The target is a glycosyltransferase family 32 protein from Klebsiella pneumoniae, possibly a single domain of it: MIPKIIHCIWLGGRELPALERKCIESWSIYNPDYKVIIWDEKNLVINDPEYNSAYEKKQWAYCADLARMKILYEYGGFYLDTDMEAIASFDNLLSYSFFAGKEDDEMINGAILGAEKDMNLYFLFMKK

The starting binder is a nanobody, numbered sequentially along its chain rather than by an antibody scheme: QVQLVESGGGLVQAGGSLRLSCAASGSISNLLFMGWYRQAPGKQRELVAAISSSGRIIYADSVKGRFTISRDNAKNTVYLQMNSLKPGDTAVYYCNLFLLRGGIILAYWGQGTQVTVSS

Folding the sequences together gives this model.
């Protein structure tokens, strides 16, 4: 089962803007029993030259793409971009081993992901 | 540390009213929201109402128009005015509070107060 943990990534040192704060609040409002972790420079440790290069170049979206796969592998749970608002509980998704949000005819996007701990997800994201 | 003290529960006949209060004390900084959740026997805990630090309010569909959440920011106290109560509102009502600290959202819960609505 997917663990009751919600992850997001916020890099660059700026305070969370009002929109992102509203979205993150909604995650806890509808999922009050879930742990929510906002990963930033203070709590995210990645030993990967590709990540470090992206970070030095301030490529925040690319940093998030690299980091979320490592975070989901280590902890499992759900990854959400900070501009995604919850409108209901995620409890119905917990029985999956993996879940990805679909916005149109594309099969996988990076807006919402759910995975069990220790899943190798790189094969699932190689379609582009 | 944060403590939450709920009050105002009890037994009431259908159609009646109750007002719940929840006072938060302790080290409160970077408040995200305060809320009320309820749990009936054999059911999962569900959202009743929440009010964010910016004043945004969310209600469960089942209580819209009957329940009103409000907050006294100076006292970190949240209220739930419950009108037109129905037997289906019978539950333990829990107050909670969420803070953002060090990249982690911290949840604090009250012990709950029983609301019983008799027909």
């Amino acid at each position: 089962m997917i663990p009751k943990i919600i992850h997001c990534i916020w890099l660059g040192g700026r305070e969370l803007p009002a929109l992102e704060r509203k979205c993150i609040e909604s995650w806890s409002i509808y999922n009050p029993d879930y742990k929510v972790i906002i990963w930033d420079e203070k709590n995210l440790v990645i030993n990967d030259p590709e990540y470090n290069s992206a970070y030095e170049k301030k490529q925040w979206a690319y940093c998030a793409d690299l980091a979320r796969m490592k975070i989901l592998y280590e902890y499992g749970g759900f990854y959400l971009d900070t501009d995604m608002e919850a409108i209901a509980s995620f409890d119905n998704l917990l029985s999956y081993s993996f879940f990805a949000g679909k916005e149109d005819d594309e099969m996988i996007n990076g807006a919402i992901l759910g995975a069990e701990k220790d899943m190798n997800l790189y094969f699932l994201f190689m379609k582009k | 540390q944060v403590q939450l003290v709920e009050s105002g529960g009890g037994l009431v006949q259908a159609g009646g009213s109750l007002r719940l209060s929840c006072a938060a004390s302790g080290s409160i900084s970077n408040l995200l929201f305060m809320g009320w959740y309820r749990q009936a026997p054999g059911k999962q805990r569900e959202l009743v109402a929440a009010i964010s630090s910016s004043g945004r309010i969310i209600y469960a569909d089942s209580v819209k128009g009957r329940f009103t959440i409000s907050r006294d920011n100076a006292k970190n106290t949240v209220y739930l005015q419950m009108n037109s109560l129905k037997p289906g509102d019978t539950a333990v009502y829990y107050c909670n509070l969420f803070l953002l600290r060090g990249g982690i959202i911290l949840a604090y819960w009250g012990q709950g107060t029983q609301v019983t609505v008799s027909s």

The site on the target includes a helical stretch from Arg21 to Tyr30, a loop carrying Pro32 and Asp33, and a strand from Lys35 to Ile38. The binder initially meets the helix mainly with CDR1 and CDR2, the loop with framework and CDR3 side chains, and the strand with CDR3. All structures and binding effects here are predictions and may be mistaken.

## Mutant 1: Ala50Met

Ala50Met, in CDR2, makes the modelled interaction weaker. The alanine rests against target Ile29, whereas methionine finds no lasting contact, and CDR1 loses its hold on target Arg21. The longer side chain probably does not fit here, so Ala50 stays.

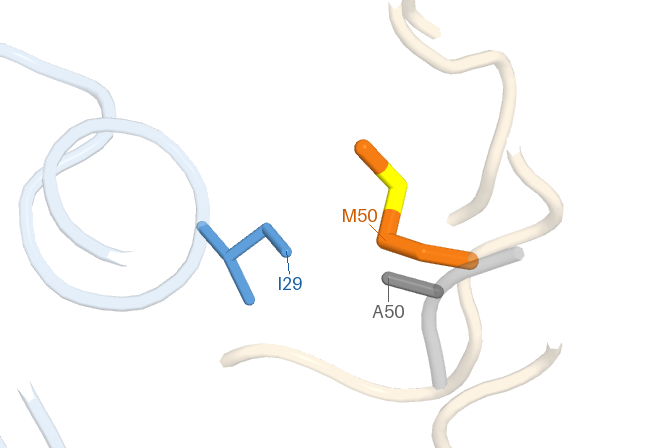
Ala50Met near target Ile29, with the old side chain gray, the new one orange and target residues blue. Only one of the repeated predictions is pictured each time, with dashes for its possible hydrogen bonds; the description keeps to bonds found in a majority of the models.

## Mutant 2: Asn96Tyr

Asn96Tyr is predicted to be very harmful. The asparagine, at the base of CDR3, only grazes target Pro32, and with tyrosine the binder has no reliable placement. An aromatic ring may be too bulky here, and the mutation is dropped.

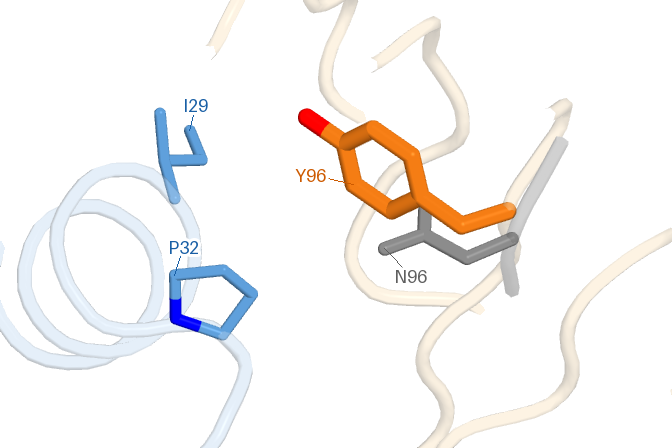
Asn96Tyr with target Ile29 and Pro32.

## Mutant 3: Phe98His

With Phe98His in CDR3, the modelled interaction gets stronger. Both rings lie against target Ser28 and Pro32, but histidine also hydrogen-bonds to the backbone of Pro32. Keeping a flat ring while adding a polar partner for that backbone likely explains the gain. This becomes the running best.

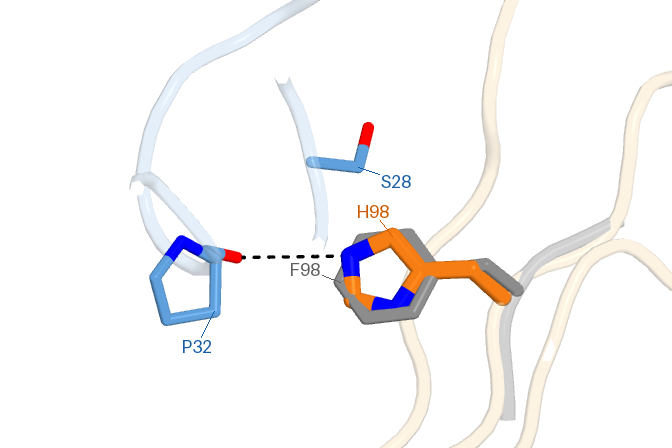
Phe98His with target Ser28 and Pro32.

## Mutant 4: Ser53Asp/Gly103Arg

Ser53Asp/Gly103Arg is predicted to be harmless but no help. In CDR2, the aspartate gives up serine's faint contact with target Arg21 and Glu25. In CDR3, the arginine keeps the backbone hydrogen bond to target Ile38 and adds a salt bridge to target Asp40. However, binder Leu100 leaves Ile38, and binder Ile105 loses its backbone bond to target Val36. Gains and losses may cancel, and neither mutation is kept.

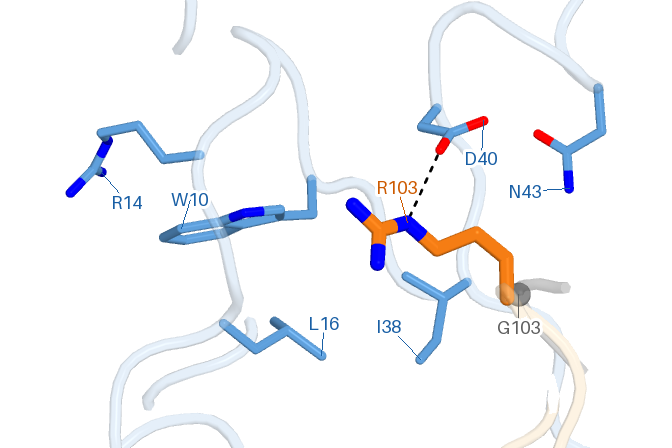
Gly103Arg with nearby target residues, including Ile38, Asp40 and Asn43.

## Mutant 5: Ser29Glu

Ser29Glu leaves the modelled interaction about the same. Neither side chain at this CDR1 position holds a contact with the target, and binder Leu32 slips off target Arg21 at no evident cost. Ser29 remains.

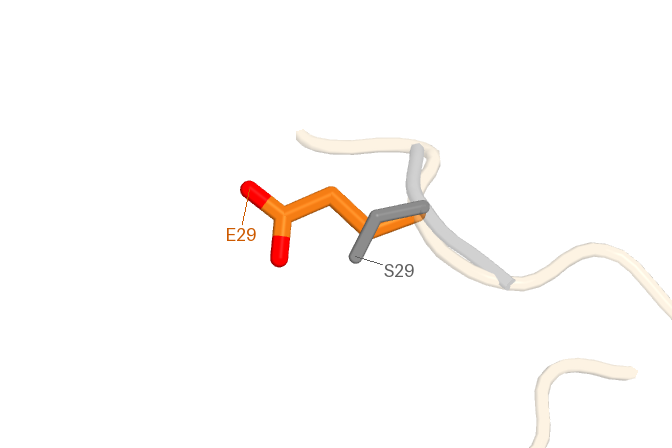
Ser29Glu, with no target residue near enough to draw.

## Mutant 6: Phe33Leu/Ser54Arg

Phe33Leu/Ser54Arg is predicted to be helpful. In CDR1, leucine keeps phenylalanine's contact with target Ile29 and trades target Ser28 for Glu25. In CDR2, Arg54 lies against target Arg21, which the serine did not engage, despite their like charges. Binder Asn30 and Leu31 lose their hydrogen bonds to Arg21, Leu32 also leaves it, and binder Ile104 gains contact with target Lys35. The benefit may come from repacking, but neither mutation can be credited alone. Both enter the running best.

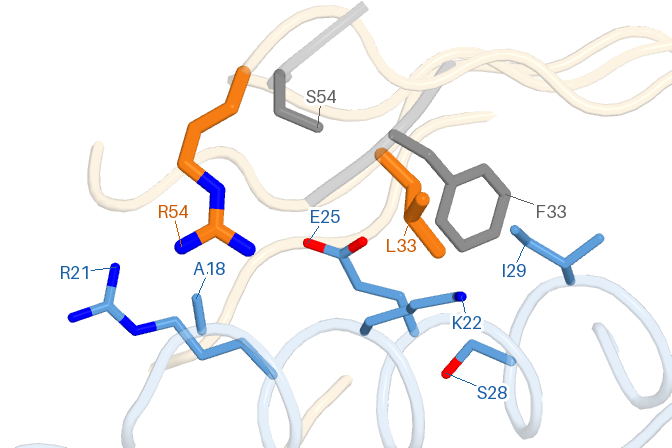
Phe33Leu/Ser54Arg with nearby target residues, including Arg21, Glu25, Ser28 and Ile29.

## Mutant 7: Leu32Arg/Ser52Arg

The modelled interaction becomes much weaker with Leu32Arg/Ser52Arg. Binder Leu32 sits against target Glu25, which Ser52 just brushes, and the mutant has no dependable binding arrangement. Arginines might seem to suit a glutamate, but target Arg21 and Lys22 are also close, so crowding and repulsion are plausible. The pair is discarded.

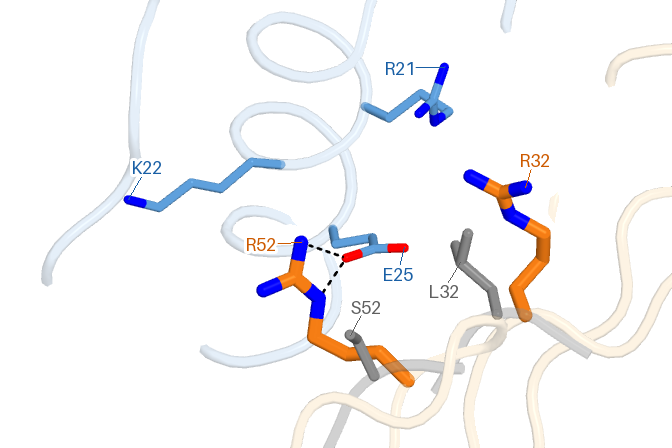
Leu32Arg/Ser52Arg with target Arg21, Lys22 and Glu25.

## Mutant 8: Leu32His/Ile58Lys/Gly103Val/Ile105Phe

Leu32His/Ile58Lys/Gly103Val/Ile105Phe is predicted to be severely harmful. Beforehand, binder Leu32 contacts target Glu25, Ile58 skims target Ile29 and Tyr30, and Gly103 and Ile105 pair by their backbones with target Ile38 and Val36. The mutant cannot be placed with confidence. Added bulk may upset the strand pairing, though no single culprit can be identified, and nothing is carried forward.

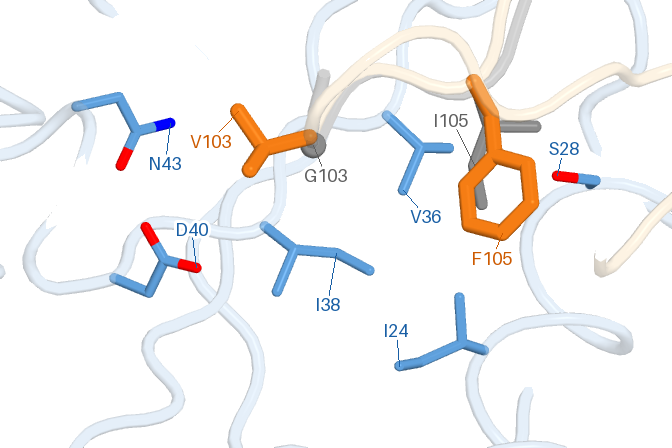
Gly103Val and Ile105Phe with nearby target residues, including Ile24, Val36 and Ile38.

## Mutant 9: Gly102Val/Ile105Trp

Gly102Val/Ile105Trp, both in CDR3, greatly weakens the modelled interaction. Valine, like glycine, hardly reaches target Asn43. Tryptophan keeps the backbone bond to target Val36 and spreads onto target Ile24, Glu25, Ser28 and Ile38. Binder Arg45 and Arg56 gain salt bridges to target Asp33 and Glu85, while binder Leu32 leaves Glu25. The extra contacts do not explain the decline, though the large ring may push the binder out of position. The running best stands.

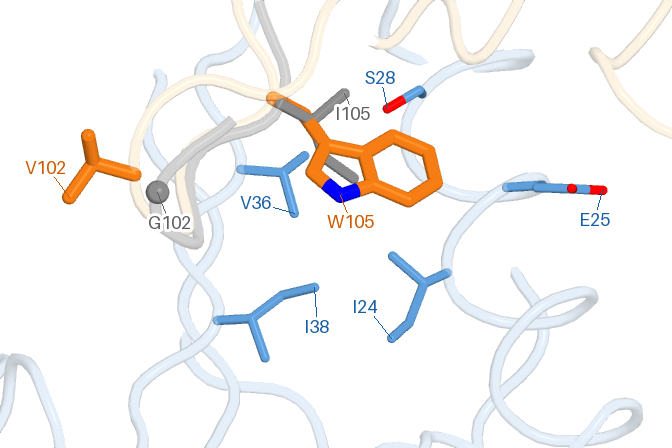
Gly102Val/Ile105Trp with target Ile24, Glu25, Ser28, Val36 and Ile38.

## Mutant 10: Gly102Leu

Gly102Leu is predicted to be harmless, without any gain, and is not kept. Leucine stays as marginal to target Asn43 as glycine was. This tolerance casts suspicion on the tryptophan in the previous mutant, although valine, branched next to the backbone, could behave differently from leucine.

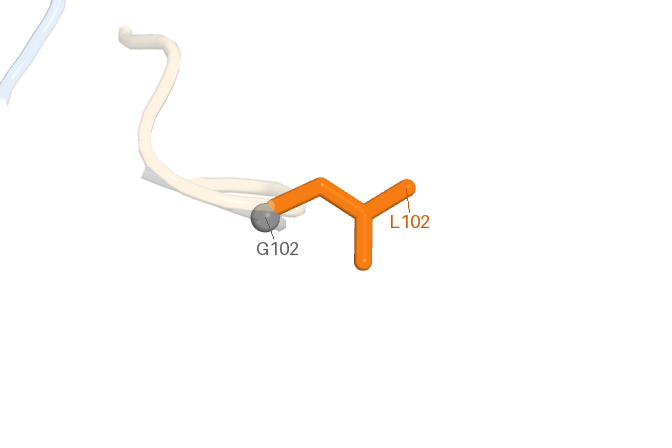
Gly102Leu, with no target residue within drawing range.

## Mutant 11: Leu106Asn

The modelled interaction is essentially unchanged by Leu106Asn. Both residues only skim target Lys35, so this CDR3 position seems not to need a hydrophobic side chain. The running best retains leucine.

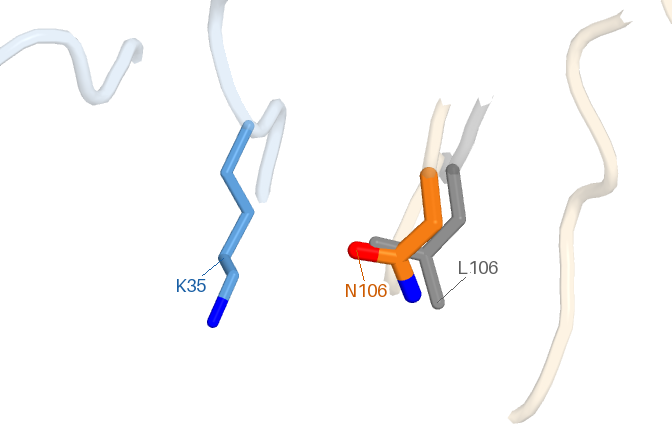
Leu106Asn with target Lys35.

## Mutant 12: Ile58Thr

Ile58Thr, in CDR2, makes no appreciable difference to the modelled interaction. Isoleucine lightly touches target Ile29 and Tyr30, while threonine settles against Ile29. The smaller branched side chain appears adequate but no better, and the running best stays.

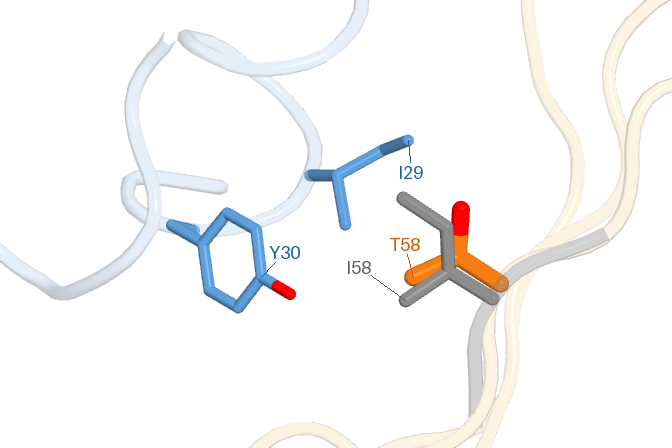
Ile58Thr with target Ile29 and Tyr30.

## Mutant 13: Ser52Ala/Arg54His/Gly103His/Ile105Arg

Ser52Ala/Arg54His/Gly103His/Ile105Arg is predicted to be harmful. Ala52 remains peripheral, and His54 leaves target Arg21 to hydrogen-bond with target Glu25. His103 and Arg105 preserve the strand pairing and add hydrogen bonds to target Asp40 and Ser28, respectively. As in the tryptophan mutant, binder Arg45 and Arg56 form new salt bridges and binder Leu32 leaves Glu25, now joined by Leu33. A long side chain at binder position 105 may displace CDR1, but that is not tested alone. None of these mutations is kept.

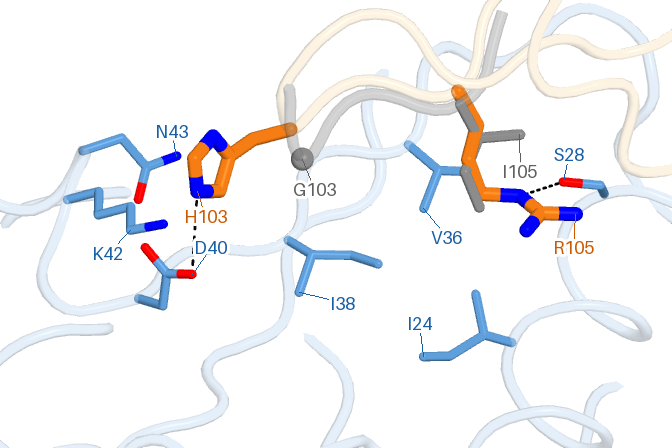
Gly103His and Ile105Arg with nearby target residues, including Ser28, Val36, Ile38 and Asp40.

## Mutant 14: Leu33His/Ser52Gly

Leu33His/Ser52Gly gives a weaker modelled interaction. Histidine keeps leucine's contacts and hydrogen-bonds to target Ser28, while glycine, like serine, scarcely meets target Glu25. Binder Asn30 and Ser53 gain hydrogen bonds to target Arg21 and Glu25. But binder Arg54 leaves Arg21, and binder Arg56 loses its salt bridge to Glu25 and sits near the like charge of target Lys22. That rearrangement may outweigh the new bonds, and the pair is set aside.

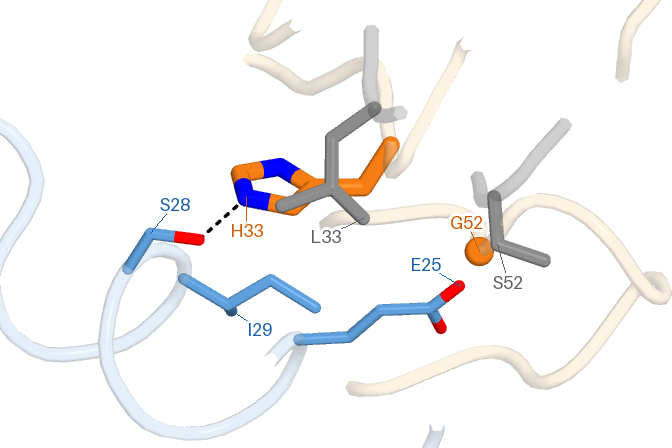
Leu33His/Ser52Gly with target Glu25, Ser28 and Ile29.

## Mutant 15: Leu32Lys

On its own, Leu32Lys is predicted to be harmful. Lysine loses leucine's contact with target Glu25 and forms no salt bridge in return. Binder Leu47 also leaves target Tyr30, while binder Ile58 closes on target Ile29. Leucine probably suits the nonpolar stem of the glutamate, consistent with the earlier mutants carrying arginine or histidine here. Leu32 stays.

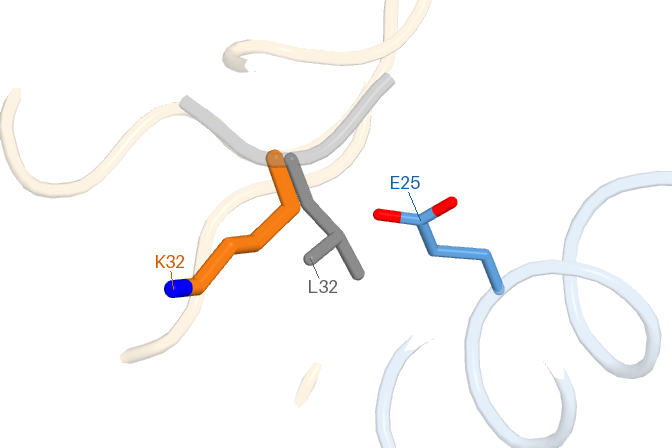
Leu32Lys with target Glu25.

## Mutant 16: Asn30Gly/Ile58Thr/Leu106Asn/Ala107Gly

Asn30Gly/Ile58Thr/Leu106Asn/Ala107Gly strengthens the modelled interaction. Binder position 30 remains out of steady contact, and the others still only graze the target. The new contact comes from binder framework Trp109, which now lies against target Asp33 and hydrogen-bonds to it. Ile58Thr and Leu106Asn were each neutral alone, pointing to the glycines or to the combination, perhaps through added backbone freedom. All are carried forward.

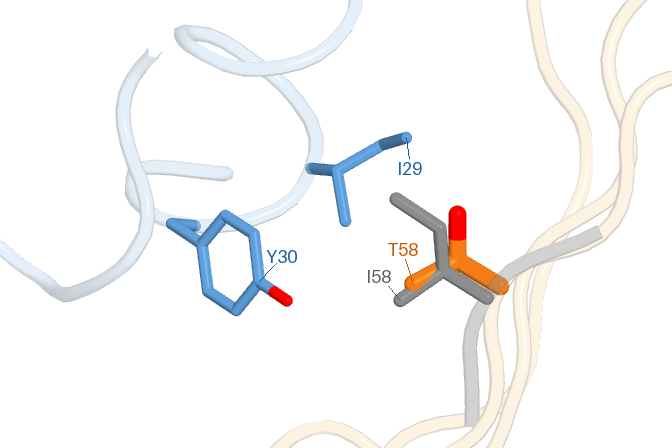
Ile58Thr with target Ile29 and Tyr30.

## What the target wants

That last mutant, which also carries Phe33Leu, Ser54Arg and Phe98His, is the best overall. It has a confidently modelled interface and is predicted to bind far better than the start: QVQLVESGGGLVQAGGSLRLSCAASGSISGLLLMGWYRQAPGKQRELVAAISSRGRITYADSVKGRFTISRDNAKNTVYLQMNSLKPGDTAVYYCNLHLLRGGIINGYWGQGTQVTVSS

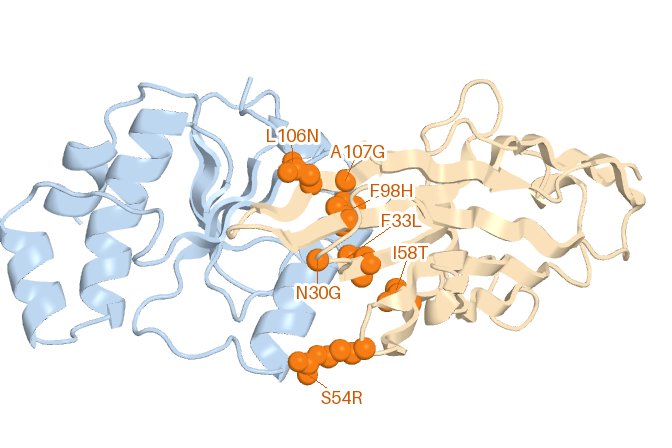
The final complex, with the target pale blue, the binder pale orange and side chains that differ from the start as orange spheres.

Along the target helix, the predictions favor modest nonpolar side chains: binder Leu32 and Leu33 against Glu25, with Leu33, Leu47 and a small Ala50 around Ile29. Binder Arg54 and Arg56 lie against target Arg21 and Lys22, though their individual value is unresolved.

Around the target loop, they favor rings that also hydrogen-bond: binder Tyr37 to the backbone of Ile29, His98 to that of Pro32, and Trp109 to Asp33. Of these, only His98 has its benefit isolated. On the target strand, they favor backbone pairing of binder Gly103 and Ile105 with Ile38 and Val36, with binder Ile104 beside Lys35.

Binder positions 29, 58, 102 and 106 tolerate the single mutations tried. The predictions argue against bulk at binder positions 50 and 96, positive charge at 32 and, less certainly, anything larger than isoleucine at 105. Extra hydrogen bonds and salt bridges bring no predicted gain in several mutants that give up existing packing.